# Nanobody design against a FimD/PapC C-terminal domain-containing protein

Target sequence: QKFDLFNKAIGYAKLDTRKGYQIIGVIRLADGSHPPLGISVKDETSHKELGLVADGGFVYLNGIQDDNKLALRWGDKSCFIQPPNSSNLTTGTAILPCISQN

Starting nanobody: QVQLQESGGGLVQAGGSLRLSCAKSGRTFSINAMGWFRQAPGKEREFVAAIIWSSGNTNYADSVKGRFTILRDKGMNTAYLQMNSLEPEDTAVYYCAAFVWDDDAEKMYIFWGQGTQVTVSS

Modelled complex:
Amino acid sequence: QKFDLFNKAIGYAKLDTRKGYQIIGVIRLADGSHPPLGISVKDETSHKELGLVADGGFVYLNGIQDDNKLALRWGDKSCFIQPPNSSNLTTGTAILPCISQN
Amino acid sequence: QVQLQESGGGLVQAGGSLRLSCAKSGRTFSINAMGWFRQAPGKEREFVAAIIWSSGNTNYADSVKGRFTILRDKGMNTAYLQMNSLEPEDTAVYYCAAFVWDDDAEKMYIFWGQGTQVTVSS
Repeated sequence: QKFDLFNKAIGYAKLDTRKGYQIIGVIRLADGSHPPLGISVKDETSHKELGLVADGGFVYLNGIQDDNKLALRWGDKSCFIQPPNSSNLTTGTAILPCISQN
Repeated sequence: QVQLQESGGGLVQAGGSLRLSCAKSGRTFSINAMGWFRQAPGKEREFVAAIIWSSGNTNYADSVKGRFTILRDKGMNTAYLQMNSLEPEDTAVYYCAAFVWDDDAEKMYIFWGQGTQVTVSS
């Protein structure tokens, strides 16, 4: 629930309450392709959605923590991403390999 | 509820510059990031540049690094794309995108502008 009127400034901070860091990247599969537009990127353990695949495999991820393993599922396919640690984040284009596991 | 309006496109000679603007209206959600994508005829829409709204951290496609700069004005809810050293290969419709997290729905939403044409002649 939202805070009262005095807490509206605090409420802005609470609207931004997701713990963790942000990643901008481009998801690539082993064959060089990318997942379809609109696929959810979720934490494997909590199943919480952390991002949504845009055109060309682009993704903005919010709320990433260092212990996350990210999962994407569509049709019969799935793949997993190990996000870069918060200490290794860059301002450049981040390639996010999404690896199938058997 | 979120509306994006691009402007600043047009025809320019190779080596020239353009500056695109994208203003957000409809303040229902807080912006988490804004970005620019482009689509040339017969091609898939591709990422160009993005900026994390809170931190100002930026990312660029390799093909535009060093030539394009994304900027934001948080007070105006506006993102800009400064495009320098334009090449004919930069010809495309450029789309603004806003990335918004909805806490109530627990979902990420992507909002798109209608696009602005950039044409670079040799």

The target is a FimD/PapC C-terminal domain-containing protein from Gammaproteobacteria. The site lies largely on strands, where target I24, L52, F58 and Y60 offer hydrophobic surface and E49 and D55 offer negative charge. It also takes in loops, including target K14 to R18. Numbering is sequential along each chain and follows no antibody scheme.

All structures and binding outcomes here are computational estimates, and none has been measured. Each step makes one edit to the working design, the best binder so far, and is compared with it.

1. N32->D edits a CDR1 residue that rests against target Y60. Predicted binding is greatly improved, and the edit is kept. The aspartate retains that contact, forms a salt bridge with target R18 and hydrogen-bonds to target Y60 and N62. An acid suits these neighbours, though the gain could also come from removing the asparagine.

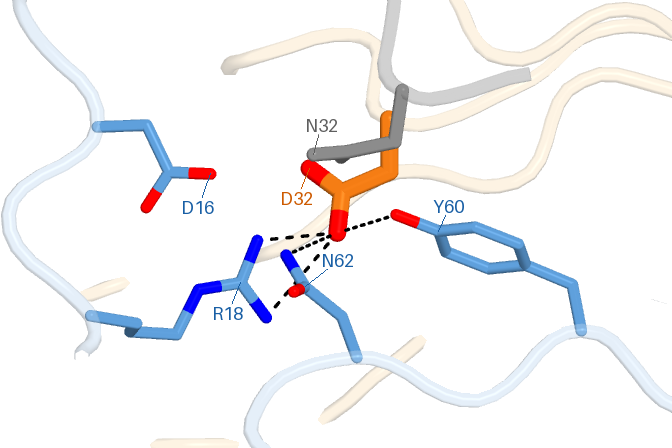
N32->D, with the old side chain in gray, the new one in orange and target D16, R18, Y60 and N62 in blue. Throughout, dashed lines are the polar contacts of just the one model drawn; the discussion ignores those that don't recur across predictions.

2. I52->F enlarges a CDR2 side chain that touches target Q22, I24 and Y60. The variant ranks far worse and is dropped. Phenylalanine meets the same residues, but the binder shifts and its F37 loses target A54 and D55. The ring is probably too bulky here.

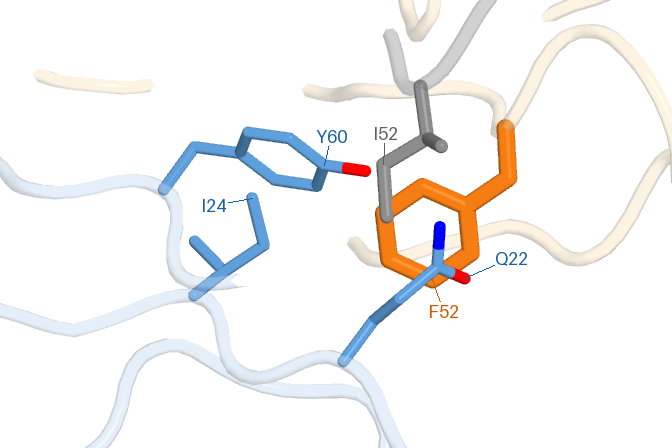
I52->F beside target Q22, I24 and Y60.

3. M108->K alters a CDR3 residue that lies against target G51, L52 and Y60, its backbone hydrogen-bonded to target E49. This scores far below the working design, so methionine stays. Lysine keeps the backbone bond and picks up target L50 but loses Y60, suggesting that a charged tip suits this patch poorly.

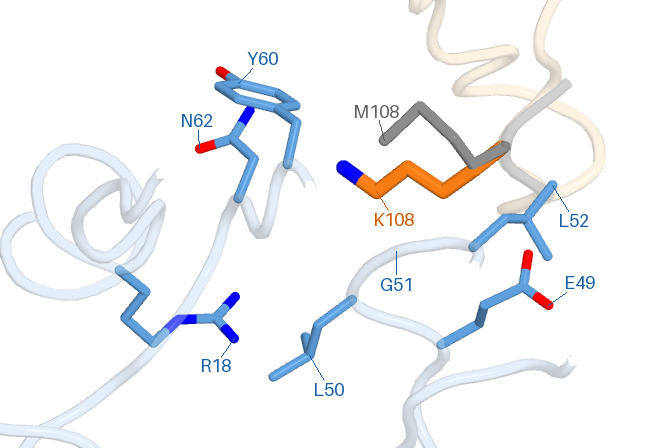
M108->K with target E49 to L52 and Y60.

4. I52->A shortens the isoleucine that meets target Q22, I24 and Y60. Predicted binding is sharply reduced, and the edit is discarded. Alanine only grazes target I24 and Y60, and the binder shifts. Taken with step 2, this points to a space that fits a medium-sized hydrophobic side chain.

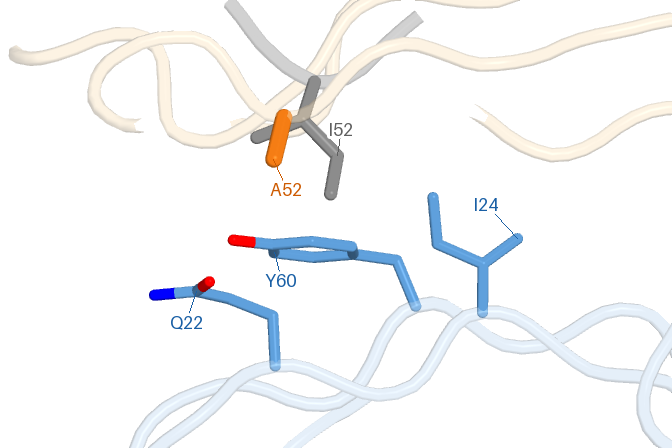
I52->A near target Q22, I24 and Y60.

5. D32->G removes the side chain that bonds to target R18, Y60 and N62. Predicted binding is essentially unchanged, and the working design keeps D32. Glycine makes only faint contact with target Q22 and Y60. The aspartate's bonds therefore seem dispensable, and step 1 may owe more to the loss of asparagine.

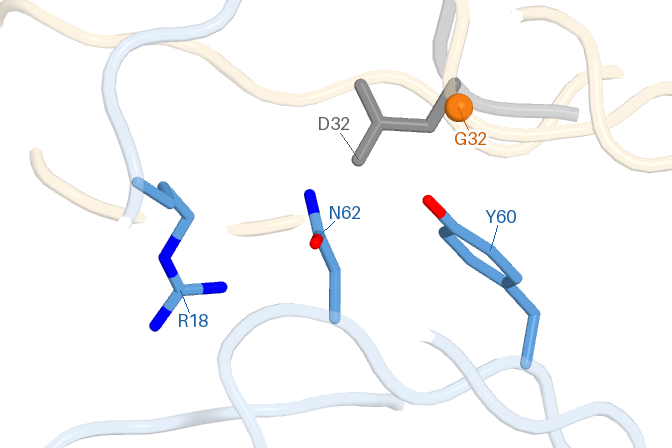
D32->G with target R18, Y60 and N62.

6. F99->R replaces a CDR3 ring that sits against target F58 and Y60. The variant ranks far worse and is set aside. It cannot be placed reliably on the target, so its contacts are unknown. Burying a charge in place of aromatic packing is a plausible cause.

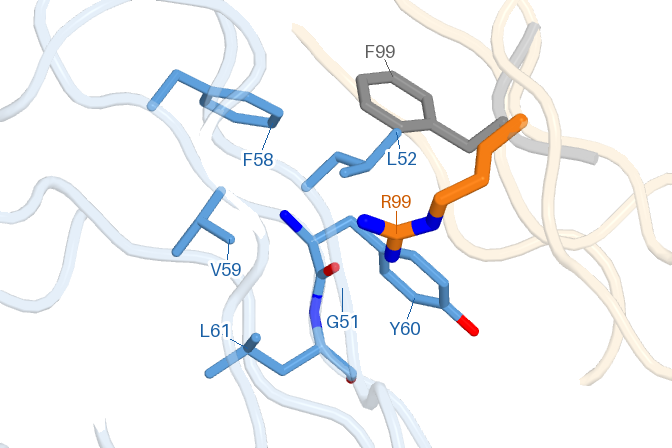
F99->R laid onto the earlier design's pose, with target L52, F58 and Y60.

7. S30->A takes the hydroxyl from a CDR1 residue with no consistent target contact. It scores below the working design, and serine stays. Alanine has no consistent contact either. Elsewhere, binder N59 gains a hydrogen bond to the backbone of target T93 and binder E44 loses one to target H34, which does not clearly explain the result.

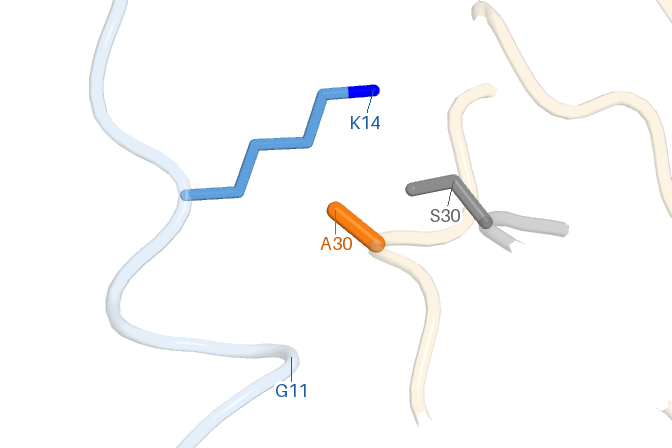
S30->A with target G11 and K14.

8. D103->R reverses the charge of a CDR3 residue that brushes target K14. The variant is predicted to bind more weakly and is dropped. Arginine only skims target Y12, and the salt bridge from binder D32 to target R18 is lost. A positive charge may be unwelcome near the target's K14 and R18.

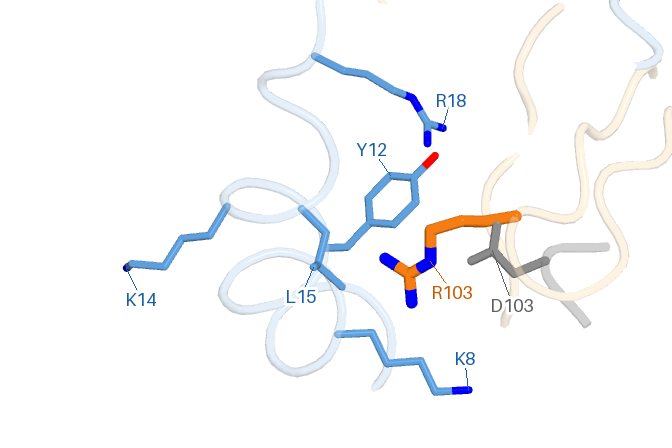
D103->R with target K8, Y12, K14, L15 and R18.

9. D103->E lengthens the same aspartate, which only just reaches target K14. Predicted binding is improved, and E103 joins the working design. Glutamate lies against target K14, L15 and T17 and hydrogen-bonds to T17. The extra methylene probably lets it engage this loop, outweighing the nearby like charge of target D16.

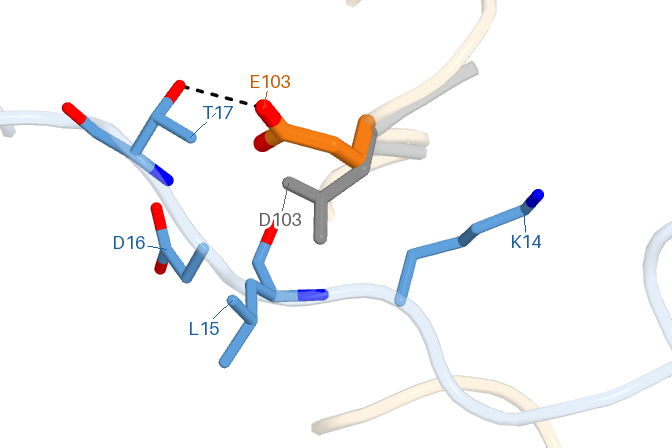
D103->E, the old binder laid onto the new pose, with target K14 to T17.

10. I52->F is tried again, now alongside E103, with the isoleucine still touching target Q22, I24 and Y60. It ranks far worse, and I52 stays. This time no dependable binding arrangement emerges, consistent with the ring being too large in either background.

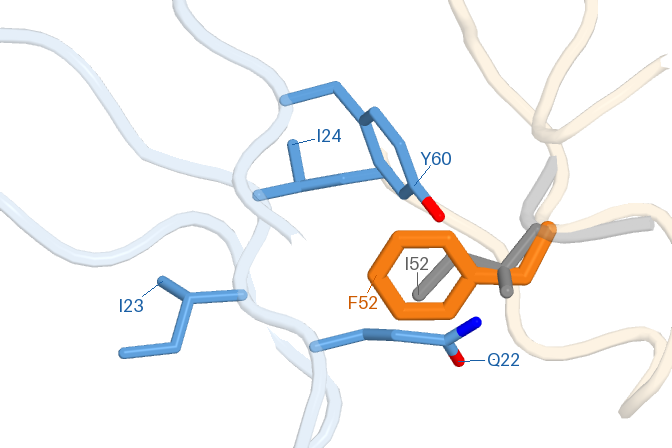
I52->F laid onto the earlier design's pose, with target Q22, I24 and Y60.

11. E106->L puts a hydrophobic side chain in place of a CDR3 acid that lightly touches target E49. Predicted binding is greatly reduced, so the edit is dropped. Leucine's contact is equally faint, while binder D32 loses its salt bridge to target R18 and binder E103 loses target L15. The direct contacts offer no explanation; E106 may help shape CDR3.

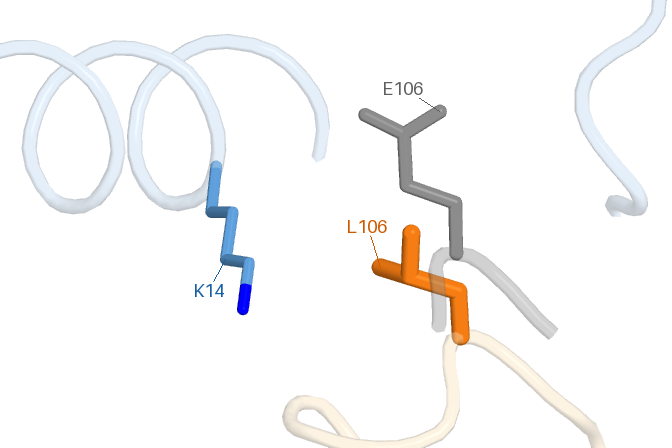
E106->L with target K14.

12. M108->S puts a small polar residue where methionine spans target G51, L52 and Y60. The variant scores far below the working design and is discarded. Serine keeps the backbone bond to target E49 and adds a hydrogen bond to the backbone of target G51, but falls short of Y60. The added bond apparently cannot replace that packing.

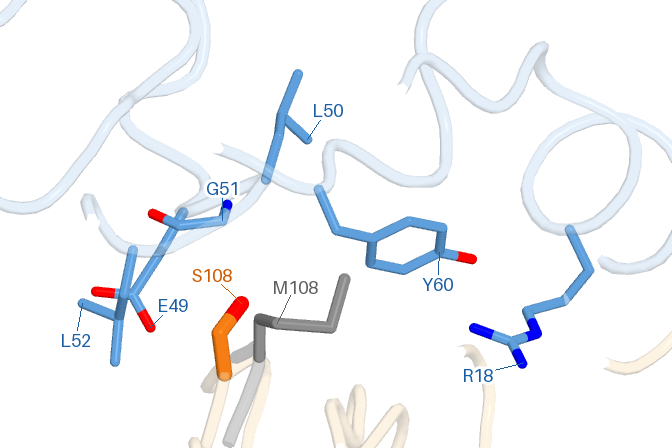
M108->S beside target E49 to L52 and Y60.

13. M108->L offers target G51, L52 and Y60 a branched hydrophobic side chain in place of methionine. It ranks far worse, and M108 remains. The modelled complex is too uncertain to give contacts. Hydrophobicity alone seems insufficient, perhaps because leucine lacks methionine's reach.

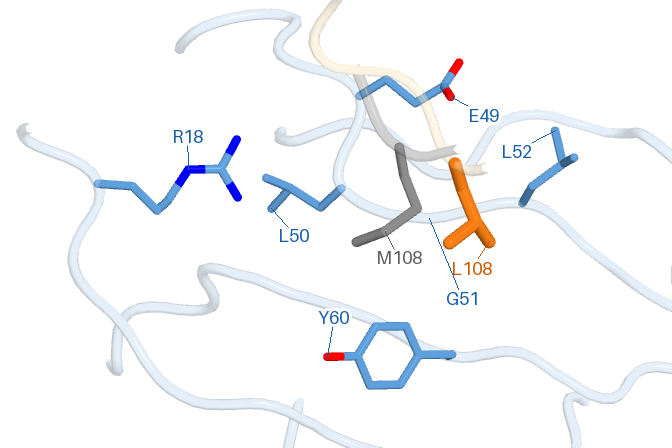
M108->L with target E49 to L52 and Y60.

14. W101->Y changes a CDR3 aromatic that leans on target R18. The two designs rank about level, and W101 stays. The binder shifts, with tyrosine touching target K48 and N62 and hydrogen-bonding to the backbone of E49, while binder E103 loses target K14. Gains and losses may cancel.

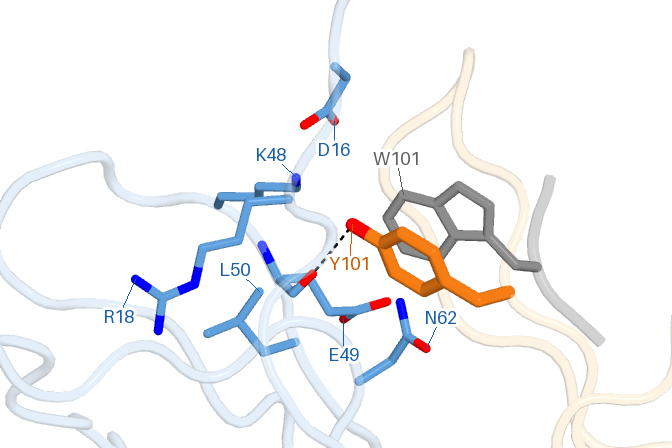
W101->Y with target R18, K48, E49 and N62.

15. F99->W enlarges the ring that contacts target F58 and Y60. Predicted binding is about the same, so the working design retains F99. Tryptophan meets the same residues, and other contacts are unaltered. Set against step 6, this suggests that an uncharged aromatic face matters more than its exact size.

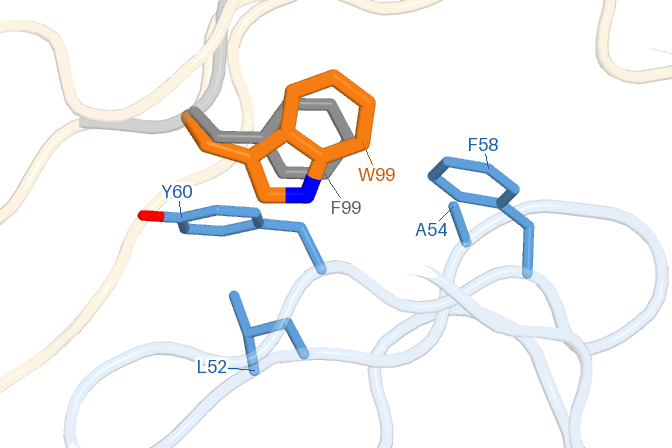
F99->W near target L52, A54, F58 and Y60.

16. M108->W places a large aromatic where methionine meets target G51, L52 and Y60. It scores about even with the working design and is not carried forward. Tryptophan holds those contacts and extends across target E49, L50 and N62, but binder E103 loses target K14 and L15. Its reach to target Y60 may be why it is tolerated.

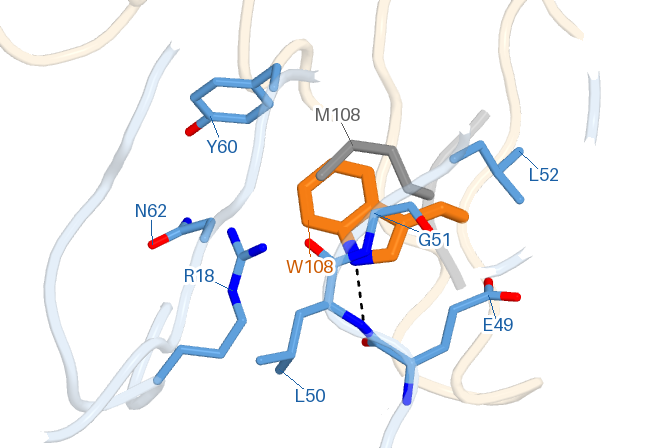
M108->W with target E49 to L52, Y60 and N62.

17. A33->L enlarges a CDR1 side chain that touches target Y60. The variant is predicted to bind more tightly and becomes the working design. Leucine contacts both target I24 and Y60, although binder I52 loses target Q22. It probably fills hydrophobic space that alanine leaves open.

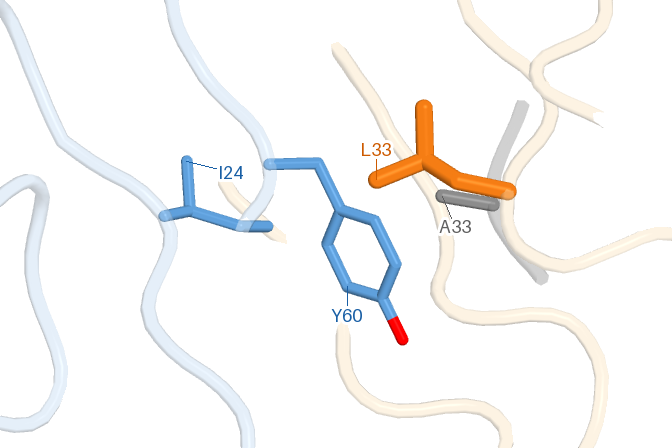
A33->L beside target I24 and Y60.

The best design overall carries N32->D, A33->L and D103->E. It ranks far better than the starting nanobody, and its interface is predicted with confidence.

Final nanobody: QVQLQESGGGLVQAGGSLRLSCAKSGRTFSIDLMGWFRQAPGKEREFVAAIIWSSGNTNYADSVKGRFTILRDKGMNTAYLQMNSLEPEDTAVYYCAAFVWDEDAEKMYIFWGQGTQVTVSS

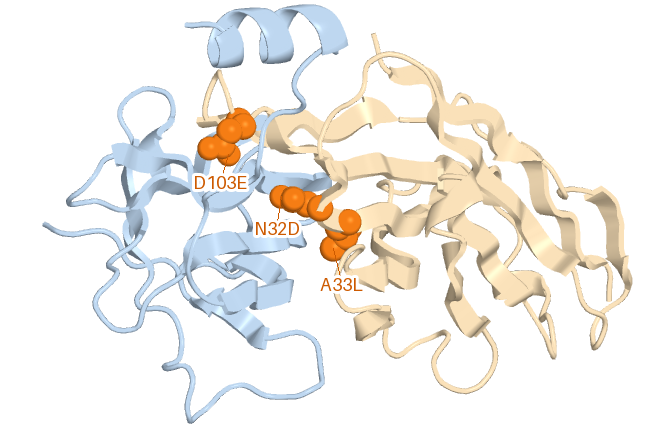
The final complex, with the target in pale blue, the binder in pale orange and the side chains that differ from the start as orange spheres.

Against this target, the predictions favor closely fitted hydrophobic cover over I24, F58 and Y60. On the binder, that means leucine over alanine at 33, the medium-sized isoleucine at 52, and phenylalanine or tryptophan at 99. Binder position 108 does best with a long, uncharged side chain that reaches target Y60, either methionine or tryptophan. Binder F37, F47 and I110 extend the packing, and binder R45 and K107 pair with target D55 and E49 respectively, though no edit tests these positions.

Toward the target's K14 to R18 loop, the predictions favor glutamate at binder 103, an acid long enough to reach target T17. At binder 32 they prefer aspartate to asparagine, with glycine doing about as well as aspartate.

They disfavor a positive charge at binder 99, 103 or 108, phenylalanine or alanine at 52, and the shorter serine or leucine at 108. Binder S30 and E106 also call for care: they make little or no target contact, yet the edit tried at each reduces predicted binding.